Side-chain swaps in an antibody Fv against diazepam-binding inhibitor

The target is diazepam-binding inhibitor from Dothideomycetes: MPSPAFETAWKESQQLDKKPTNDEMLDLYAYGKIAKQEEVKKPGLMDVYGKAKYNHWQKIVENGIHADEAEKKYIDLVSDLKTKYGFNG

The starting Fv, whose heavy (H:) and light (L:) chains are each numbered sequentially, is: VH: QVQLQESGPGLVKPSETLSLTCAVSGHSISSDYYLGWIRQPPGRGLEWIGSIIDDILAYTNPSLKSRATISVDTSKNQFSLKLNSVTAADTAVYYCARLSEDLNSFAYWGQGTLVTVSS VL: DIQLTQSPSFLSASVGDRVTIICRASQGEYITYAWYQQKPGKAPKLLIYAASNLQSGVPSRFSGSGSGTEFTLTISSLQPEDFATYYCQQNEFITPTFGQGTKVEIK

Backbone model:
Amino acid sequence: MPSPAFETAWKESQQLDKKPTNDEMLDLYAYGKIAKQEEVKKPGLMDVYGKAKYNHWQKIVENGIHADEAEKKYIDLVSDLKTKYGFNG
Amino acid sequence: QVQLQESGPGLVKPSETLSLTCAVSGHSISSDYYLGWIRQPPGRGLEWIGSIIDDILAYTNPSLKSRATISVDTSKNQFSLKLNSVTAADTAVYYCARLSEDLNSFAYWGQGTLVTVSS
Amino acid sequence: DIQLTQSPSFLSASVGDRVTIICRASQGEYITYAWYQQKPGKAPKLLIYAASNLQSGVPSRFSGSGSGTEFTLTISSLQPEDFATYYCQQNEFITPTFGQGTKVEIK
Repeated sequence: MPSPAFETAWKESQQLDKKPTNDEMLDLYAYGKIAKQEEVKKPGLMDVYGKAKYNHWQKIVENGIHADEAEKKYIDLVSDLKTKYGFNG
Repeated sequence: QVQLQESGPGLVKPSETLSLTCAVSGHSISSDYYLGWIRQPPGRGLEWIGSIIDDILAYTNPSLKSRATISVDTSKNQFSLKLNSVTAADTAVYYCARLSEDLNSFAYWGQGTLVTVSS
Repeated sequence: DIQLTQSPSFLSASVGDRVTIICRASQGEYITYAWYQQKPGKAPKLLIYAASNLQSGVPSRFSGSGSGTEFTLTISSLQPEDFATYYCQQNEFITPTFGQGTKVEIK
């Protein structure tokens, strides 16, 4: 189970003043899945957004990133997004 | 069969926090879920409030100026909305909904619950 | 960021008419469209997903088409139960938006 720091980062990511890019959101998703030791389901043929999630996650898994590192990357990315986009909380 | 049902106070005073819970039945909220809150002011159109994916990603409508927070309680198979500092403009029917990833669309909706913001 | 505009906002038609509703997006990258029907006092009901695919249990008189930034819902022969409000919705990523709606009423 991810740490309290992960939980805090997740809650803070809801409070950004501007929308992150799709790639930034896909990175958060992939790191979060790996941190929770979960797999992303293969998408259906019509699921464009599911394809983006699956492919992004798979690429990060293939680079050898494991749960502890993924959790740190998730937390660090949220911290970077707060600086980049502003944080209201 | 998946069913969603909203619950919470139907009347909220201005400046207070609106709190709603959506109970999900027929399937477990465990992973690979996309859950959202959508509202509809009387006589008006649908407005997306926010969504949560797998307890990993959450994003709320910027037009709500960070007043909305979404959370999940997987042990109760529920997810929740809190909307702070409400005004009369927040009076609406509130729906919870689940996106079907195979369809990339909200295929499952609650019945909706009217929340009136009034003194 | 993506805004959807439906045309028309209001439509008066007779049973048997062919009805066309247009949804235009402010930008076109990675947009898939859905169409919903809503009757007074009821939750929206999914009709069309991924621009052109008919949801299970929806009559075949409903169809969707389009690409890029313009998508259409067509009802080939309007029935009495089709008088409702119709919404388009895009799902770019995790930030869906809805069109303002098209109310279809009896002429």

All structures and binding outcomes here come from assessing modelled complexes, not from measurement.

The first variant combines H:Tyr34Asn, H:Leu57Met and H:Glu101Asp, and is predicted to bind more weakly than the starting design, which remains the baseline. H:Leu57 rests against the target's Met25 and Leu28, whereas methionine meets Met25 and Tyr29. The shorter acid at H:101 loses a salt bridge to target Lys53, which H:Leu103 now touches, and H:34 gives up a faint contact with target Tyr49. The loss cannot be assigned to any one swap.

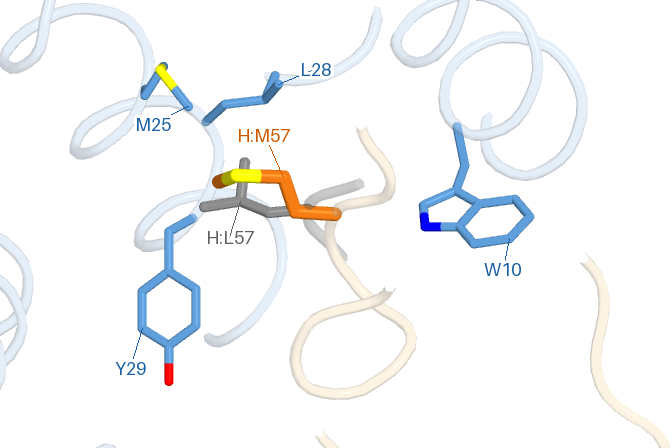
H:Leu57Met is shown with the old side chain gray, the new one orange, and target Trp10, Met25, Leu28 and Tyr29 blue. The close-ups each come from a single predicted structure, whose polar contacts are dashed; the discussion ignores those that don't recur across predictions.

With H:Asp55Asn, H:Leu57Phe and H:Ala58Asn together, predicted binding is far weaker. In the baseline, H:Ala58 sits against target Trp10 and Gln14, H:Leu57 covers a nonpolar patch, and H:Asp55 only grazes the surface. Larger side chains may crowd this stretch of CDR-H2, but the variant cannot be placed reliably on the target, so its contacts are unknown.

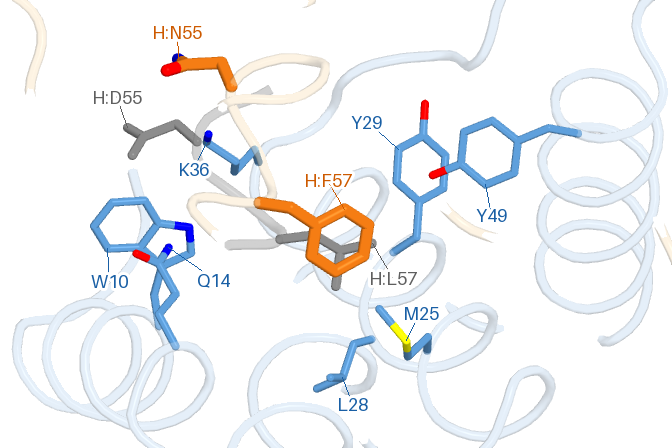
H:Leu57Phe and H:Asp55Asn appear with target residues including Trp10, Met25, Leu28 and Lys36.

The single swap L:Phe93Leu leaves predicted binding about the same and is not kept. This CDR-L3 phenylalanine lies against target Met25, Leu26 and Tyr49, and leucine retains the first two. A smaller hydrophobic side chain seems to serve this patch about as well as a ring.

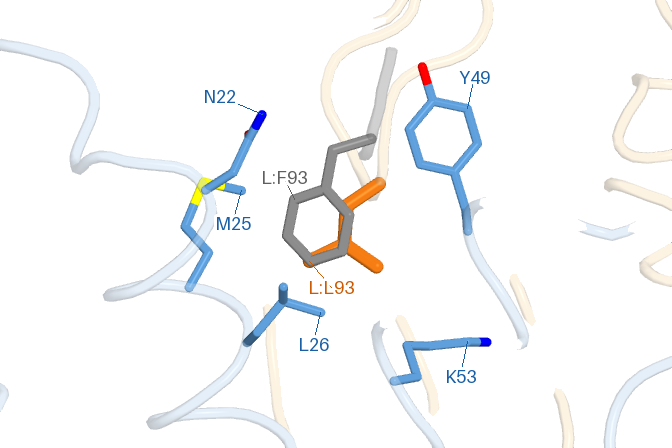
L:Phe93Leu is shown beside target Asn22, Met25, Leu26, Tyr49 and Lys53.

A variant carrying H:Ser100Asp is predicted to bind much like the baseline, which stands. Neither side chain at this CDR-H3 position makes a lasting contact with the target, so the added charge has no evident partner. H:Leu57 loses touch with target Met25, at no apparent cost.

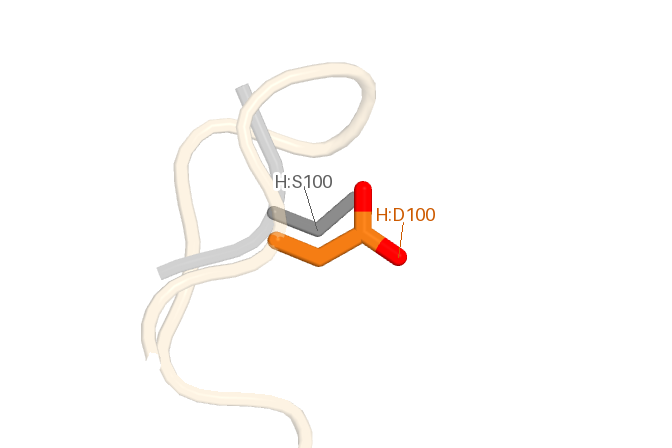
H:Ser100Asp is shown with no target residue near enough to draw.

Taken alone, H:Glu101Asp makes little difference to predicted binding and is set aside. The glutamate pairs with target Lys53, while the aspartate pairs with Lys41, so one salt bridge plausibly replaces the other. This suggests that the first variant's loss involves its other swaps, or the combination.

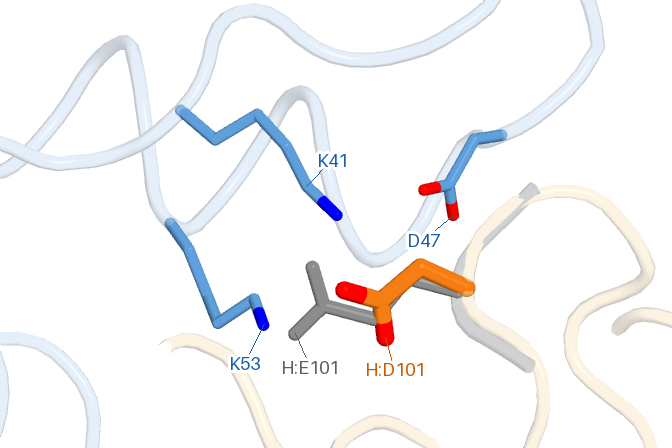
H:Glu101Asp appears with target Lys41, Asp47 and Lys53.

For H:Leu57Val, the prediction is essentially unchanged binding, and leucine stays. The smaller branched side chain keeps its contact with target Leu28 and trades Met25 for Tyr29. This helical surface apparently accepts more than one arrangement of aliphatic packing.

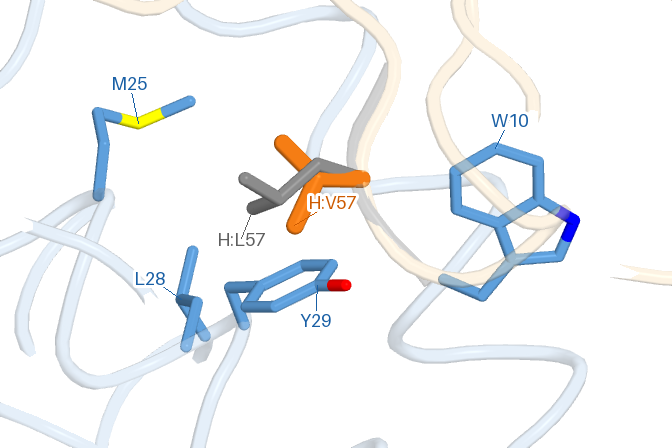
H:Leu57Val is shown among target Trp10, Met25, Leu28 and Tyr29.

The L:Asn91His variant is predicted to bind more tightly and becomes the baseline. Asparagine at this CDR-L3 position has no consistent contact with the target, whereas histidine just reaches Tyr49. An imidazole ring can pack favorably beside a tyrosine, but so light a touch hardly explains the gain in full. An effect on the shape of the loop is also possible.

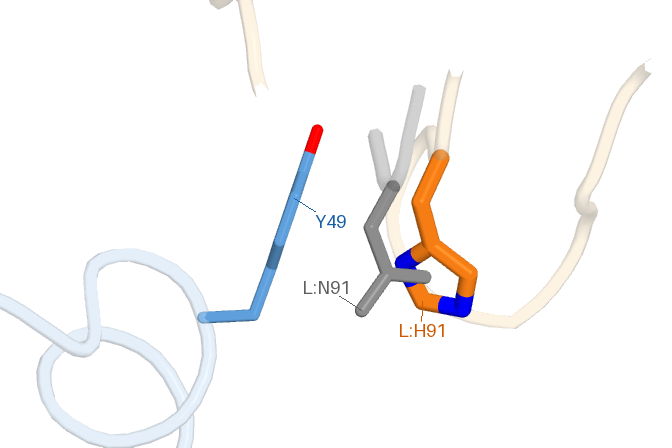
L:Asn91His is shown next to target Tyr49.

On this new baseline, H:Asp102Glu weakens predicted binding. The CDR-H3 aspartate lies near the like charge of target Asp47, while the longer glutamate brushes Lys41 instead. L:Tyr30 also gains contacts with target Asn22 and Ala52. These changes look harmless or helpful, so the contacts do not account for the result.

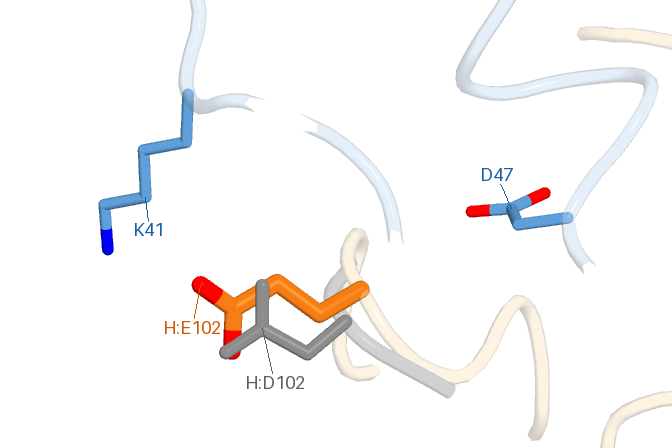
H:Asp102Glu appears with target Lys41 and Asp47, the old binder laid onto the new pose.

The swap H:Ala58Tyr gives a variant predicted to bind far more weakly. Tyrosine meets the same target residues as alanine, Trp10 and Gln14, but its neighbors are disturbed. H:Ile52 leaves Trp10, H:Ile56 loses its backbone hydrogen bond to target Tyr74, and H:Asp32 no longer rests on Lys41. H:Asp55 gains a salt bridge to target Lys33 but also approaches the like-charged Glu38. The likely reading is that the site has room for little more than a methyl group, and a ring displaces the surrounding loop.

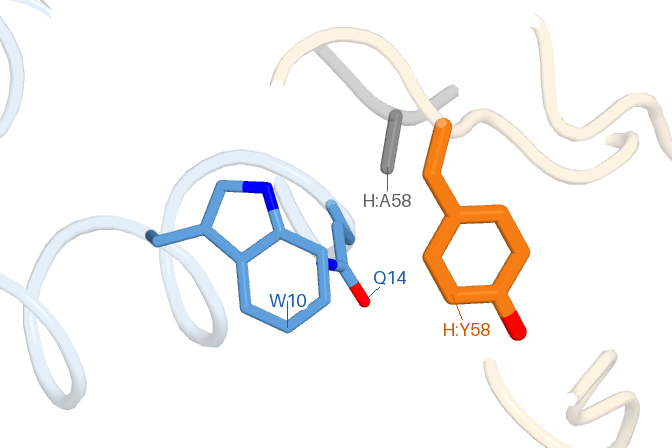
H:Ala58Tyr is shown against target Trp10 and Gln14.

Combining H:Asp32Trp, H:Ile56Lys and L:Phe93Leu makes predicted binding far weaker. No dependable model of this complex emerges, so only the old contacts offer clues. H:Asp32 forms a salt bridge with target Lys33, and H:Ile56 nestles among Tyr29, Gly32, Lys33 and Lys36. Removing an acid and adding a positive charge beside those lysines is plausibly costly, while the light-chain swap was tolerated on its own earlier.

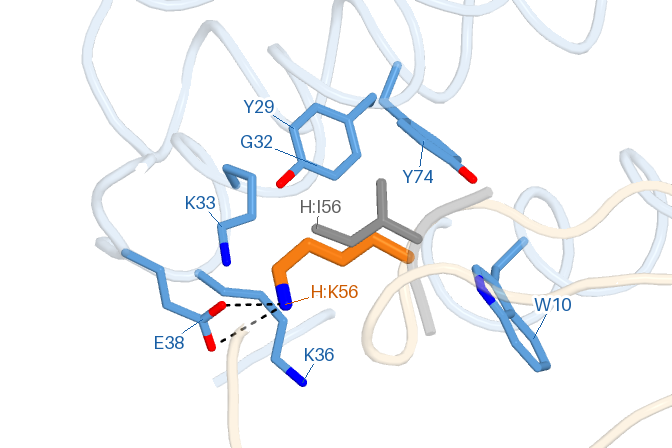
H:Ile56Lys appears with target residues including Tyr29, Gly32, Lys33 and Lys36.

A variant with H:Tyr34Asp, H:Ile56Asp and H:Leu57Met is predicted to bind far more weakly. Its placement is too uncertain for contacts to be read. In the baseline, H:Tyr34 has no settled partner, while H:Ile56 and H:Leu57 both lean on target Tyr29. An acid at H:56 might seem suited to the nearby lysines, but it removes nonpolar surface and would be costly to bury. That is a possible cause, though the three swaps are not separated.

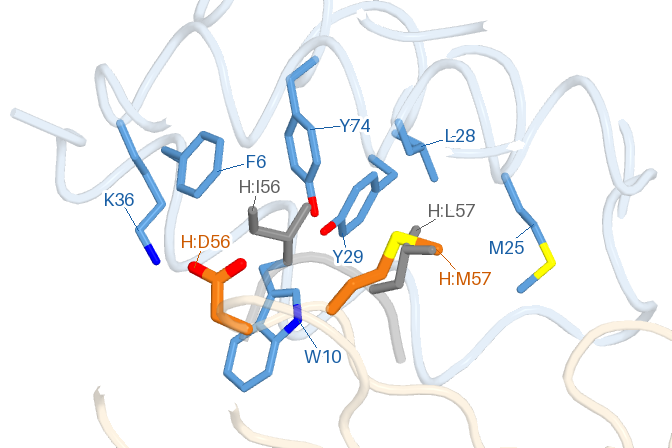
H:Ile56Asp and H:Leu57Met are laid onto the earlier design's pose, near target Trp10, Met25, Tyr29 and Lys36.

With L:Phe93Trp, the Fv is predicted to bind more weakly. Tryptophan keeps this baseline's contacts with target Met25, Leu26, Tyr49 and Lys53 and extends to Tyr29, while H:Asp54 loses its packing against that same tyrosine. The larger ring may intrude on an arrangement that serves the heavy chain, so touching more of the target need not mean fitting it better.

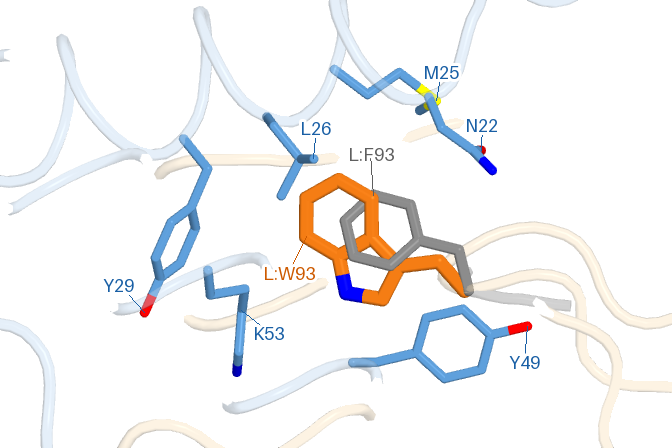
L:Phe93Trp is shown with target Asn22, Met25, Leu26, Tyr29, Tyr49 and Lys53.

Together, H:Tyr33Phe, L:Phe93Leu and L:Pro96Ala tighten predicted binding, and all three join L:Asn91His in the baseline. Leucine holds on to target Met25, Leu26 and Tyr49, releases Lys53 and picks up Asn22. Neither H:33 nor L:96 engages the target steadily, before or after. Because leucine alone was neutral in the starting design, the gain may come from indirect changes in loop shape or from the pairing with L:His91, but no single swap can be credited.

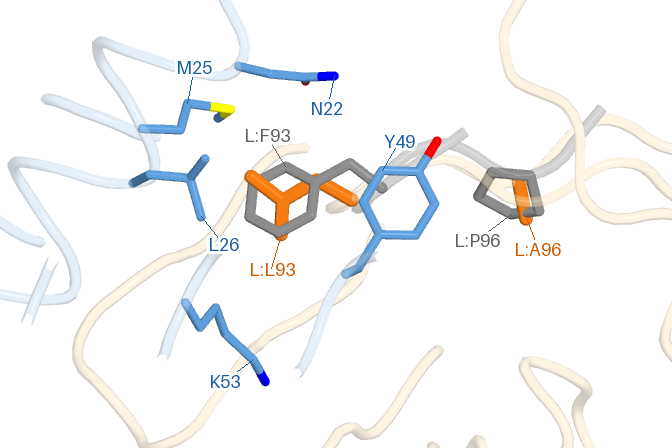
L:Phe93Leu and L:Pro96Ala appear with target Asn22, Met25, Leu26, Tyr49 and Lys53.

Next comes L:Leu93Arg, for which predicted binding is far weaker. Arginine forms hydrogen bonds to target Asn22 and the backbone of Pro20 and Thr21, but it abandons Met25 and Leu26 and brings its charge close to Lys19. The new bonds probably cannot repay the repulsion, the lost nonpolar packing and the cost of stripping water from a charged group.

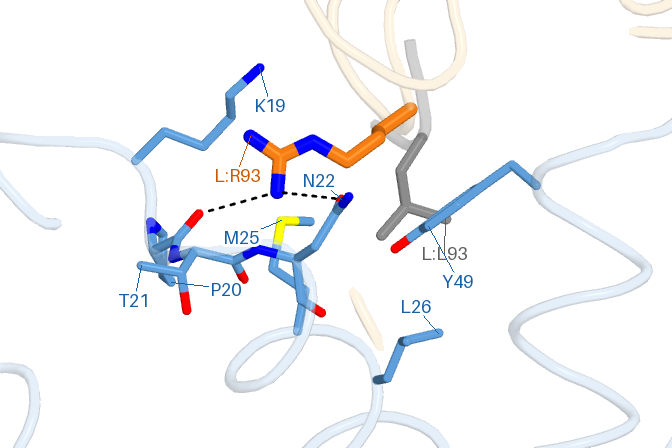
L:Leu93Arg is shown with target Lys19, Pro20, Thr21, Asn22, Met25, Leu26 and Tyr49.

The variant bearing H:Ile52Tyr, H:Ile56Leu and L:Thr95Ile is predicted to bind far more weakly. Each position keeps its target partners: Trp10 for H:52, the site around Gly32 for H:56, and Lys19 for L:95. Elsewhere, the framework residue H:Ile70 loses its backbone hydrogen bond to target Gln14, and L:Glu29 comes near the like-charged Asp23. These changes hint at a poorer overall fit, but do not clearly explain so large a loss.

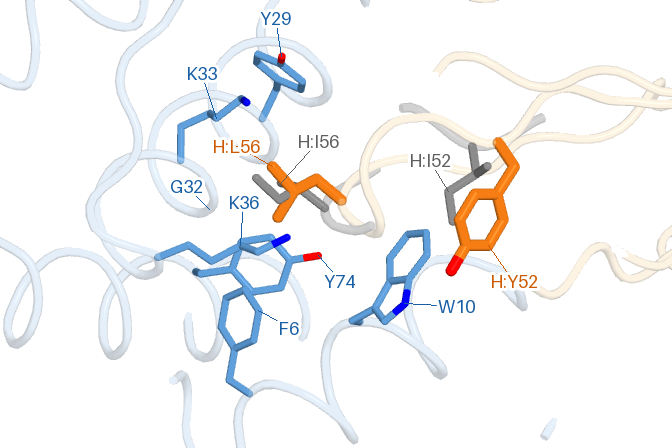
H:Ile56Leu and H:Ile52Tyr appear with target residues including Trp10, Tyr29, Gly32 and Tyr74.

After L:Leu93Gln, predicted binding is about level with the baseline, which keeps its leucine. Glutamine still touches target Asn22, Leu26 and Tyr49, though both it and L:Ile94 lose Met25. In possible compensation, H:Tyr34 and H:Ile53 settle against Tyr49, and the CDR-H3 acids are no longer near target Asp47. The position thus appears to tolerate a neutral polar side chain of moderate size.

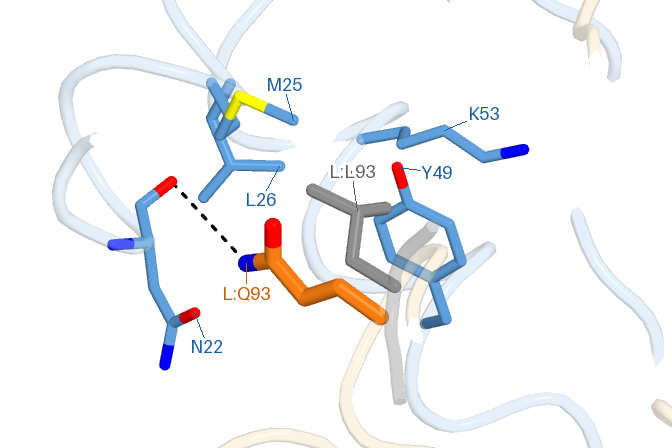
L:Leu93Gln is shown beside target Asn22, Met25, Leu26, Tyr49 and Lys53.

Introducing H:Asp32Lys, H:Ile56Pro and H:Ala58Arg leads to far weaker predicted binding. The Fv shifts on the target, and the charge reversal at H:32 removes the salt bridge to Lys33. Proline touches target Trp10 but loses the isoleucine's packing and its backbone bond to Tyr74. Arginine bonds to target Gln14 while H:Ile70 ceases to, and H:Ile52 and H:Ile53 come away from Trp10 and Tyr29. Much of the CDR-H2 interface is undone, and any of the swaps could contribute.

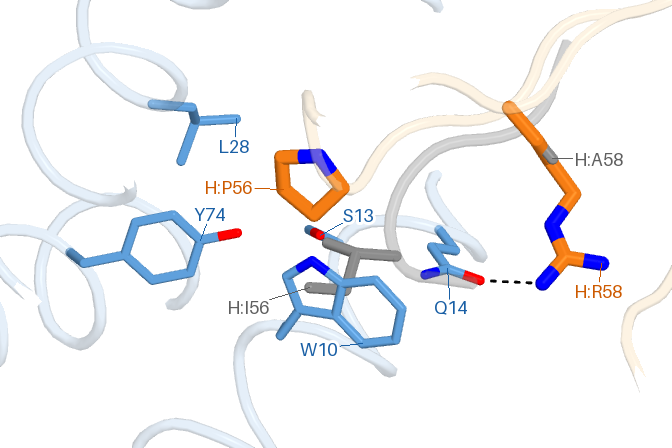
H:Ile56Pro and H:Ala58Arg appear with target Trp10, Ser13, Gln14, Leu28 and Tyr74, the old binder laid onto the new pose.

With H:Asp54Val, L:Glu92Trp and L:Leu93Phe, the Fv is predicted to bind far more weakly. H:Asp54 supplies a hydrogen bond to target Tyr29 and a salt bridge to Lys33, whereas valine can make neither and merely skims Lys36. Both light-chain positions leave target Tyr49, the tryptophan lying against Asn22 and Met25 and the phenylalanine against Met25, Tyr29 and Lys53. The missing acid is a plausible cause, as is crowding by adjacent rings.

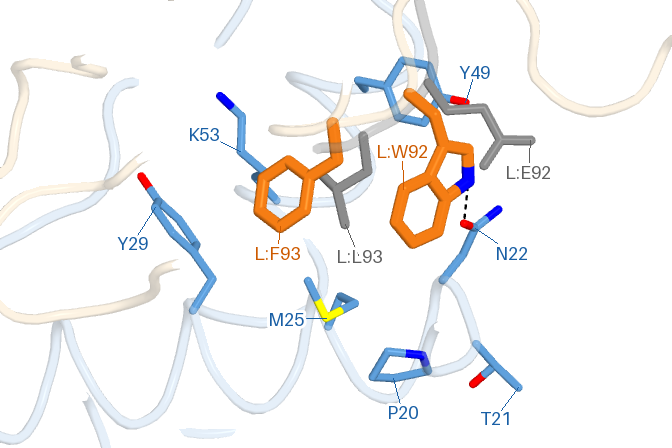
L:Leu93Phe and L:Glu92Trp are shown with target residues including Asn22, Met25, Tyr29, Tyr49 and Lys53.

The best design carries H:Tyr33Phe, L:Asn91His, L:Phe93Leu and L:Pro96Ala. It is predicted to bind far more tightly than the start, through a confidently modelled interface, and its sequence is: VH: QVQLQESGPGLVKPSETLSLTCAVSGHSISSDFYLGWIRQPPGRGLEWIGSIIDDILAYTNPSLKSRATISVDTSKNQFSLKLNSVTAADTAVYYCARLSEDLNSFAYWGQGTLVTVSS VL: DIQLTQSPSFLSASVGDRVTIICRASQGEYITYAWYQQKPGKAPKLLIYAASNLQSGVPSRFSGSGSGTEFTLTISSLQPEDFATYYCQQHELITATFGQGTKVEIK

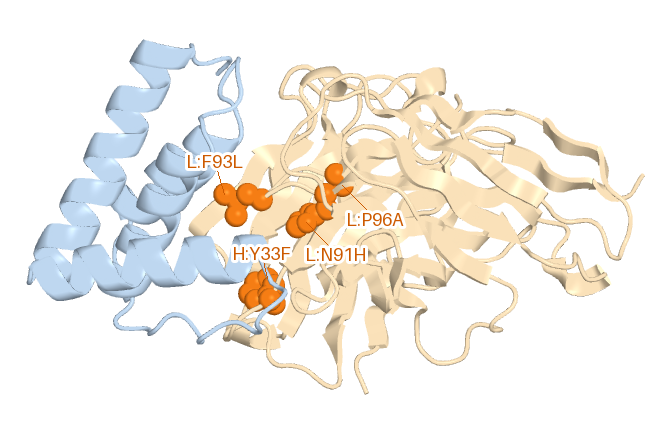
The whole final complex shows the target in pale blue, the binder in pale orange, and side chains that differ from the start as orange spheres.

The predictions favor a binder that lays CDR-H2 closely against the target's helices. Aliphatic side chains at H:52, H:53, H:56 and H:57 cover target Trp10 and the helical face from Met25 to Lys36, with valine acceptable at H:57 and a small alanine preferred at H:58. Acids at H:32, H:54, H:55 and H:101 meet target Lys33, Lys36 and Lys53, and backbone hydrogen bonds link H:56 to Tyr74 and H:70 to Gln14. Isoleucine is the safest choice at H:56, since every variant replacing it fares far worse, although always in company with other swaps.

The predicted gains come from changes in and around CDR-L3 and in CDR-H1: histidine at L:91 beside target Tyr49, and the combination of H:Phe33, L:Leu93 and L:Ala96. L:93 suits an uncharged side chain no larger than phenylalanine. The predictions disfavor tryptophan or arginine there, bulk at H:58, glutamate at H:102, and combinations that remove the acids facing target Lys33.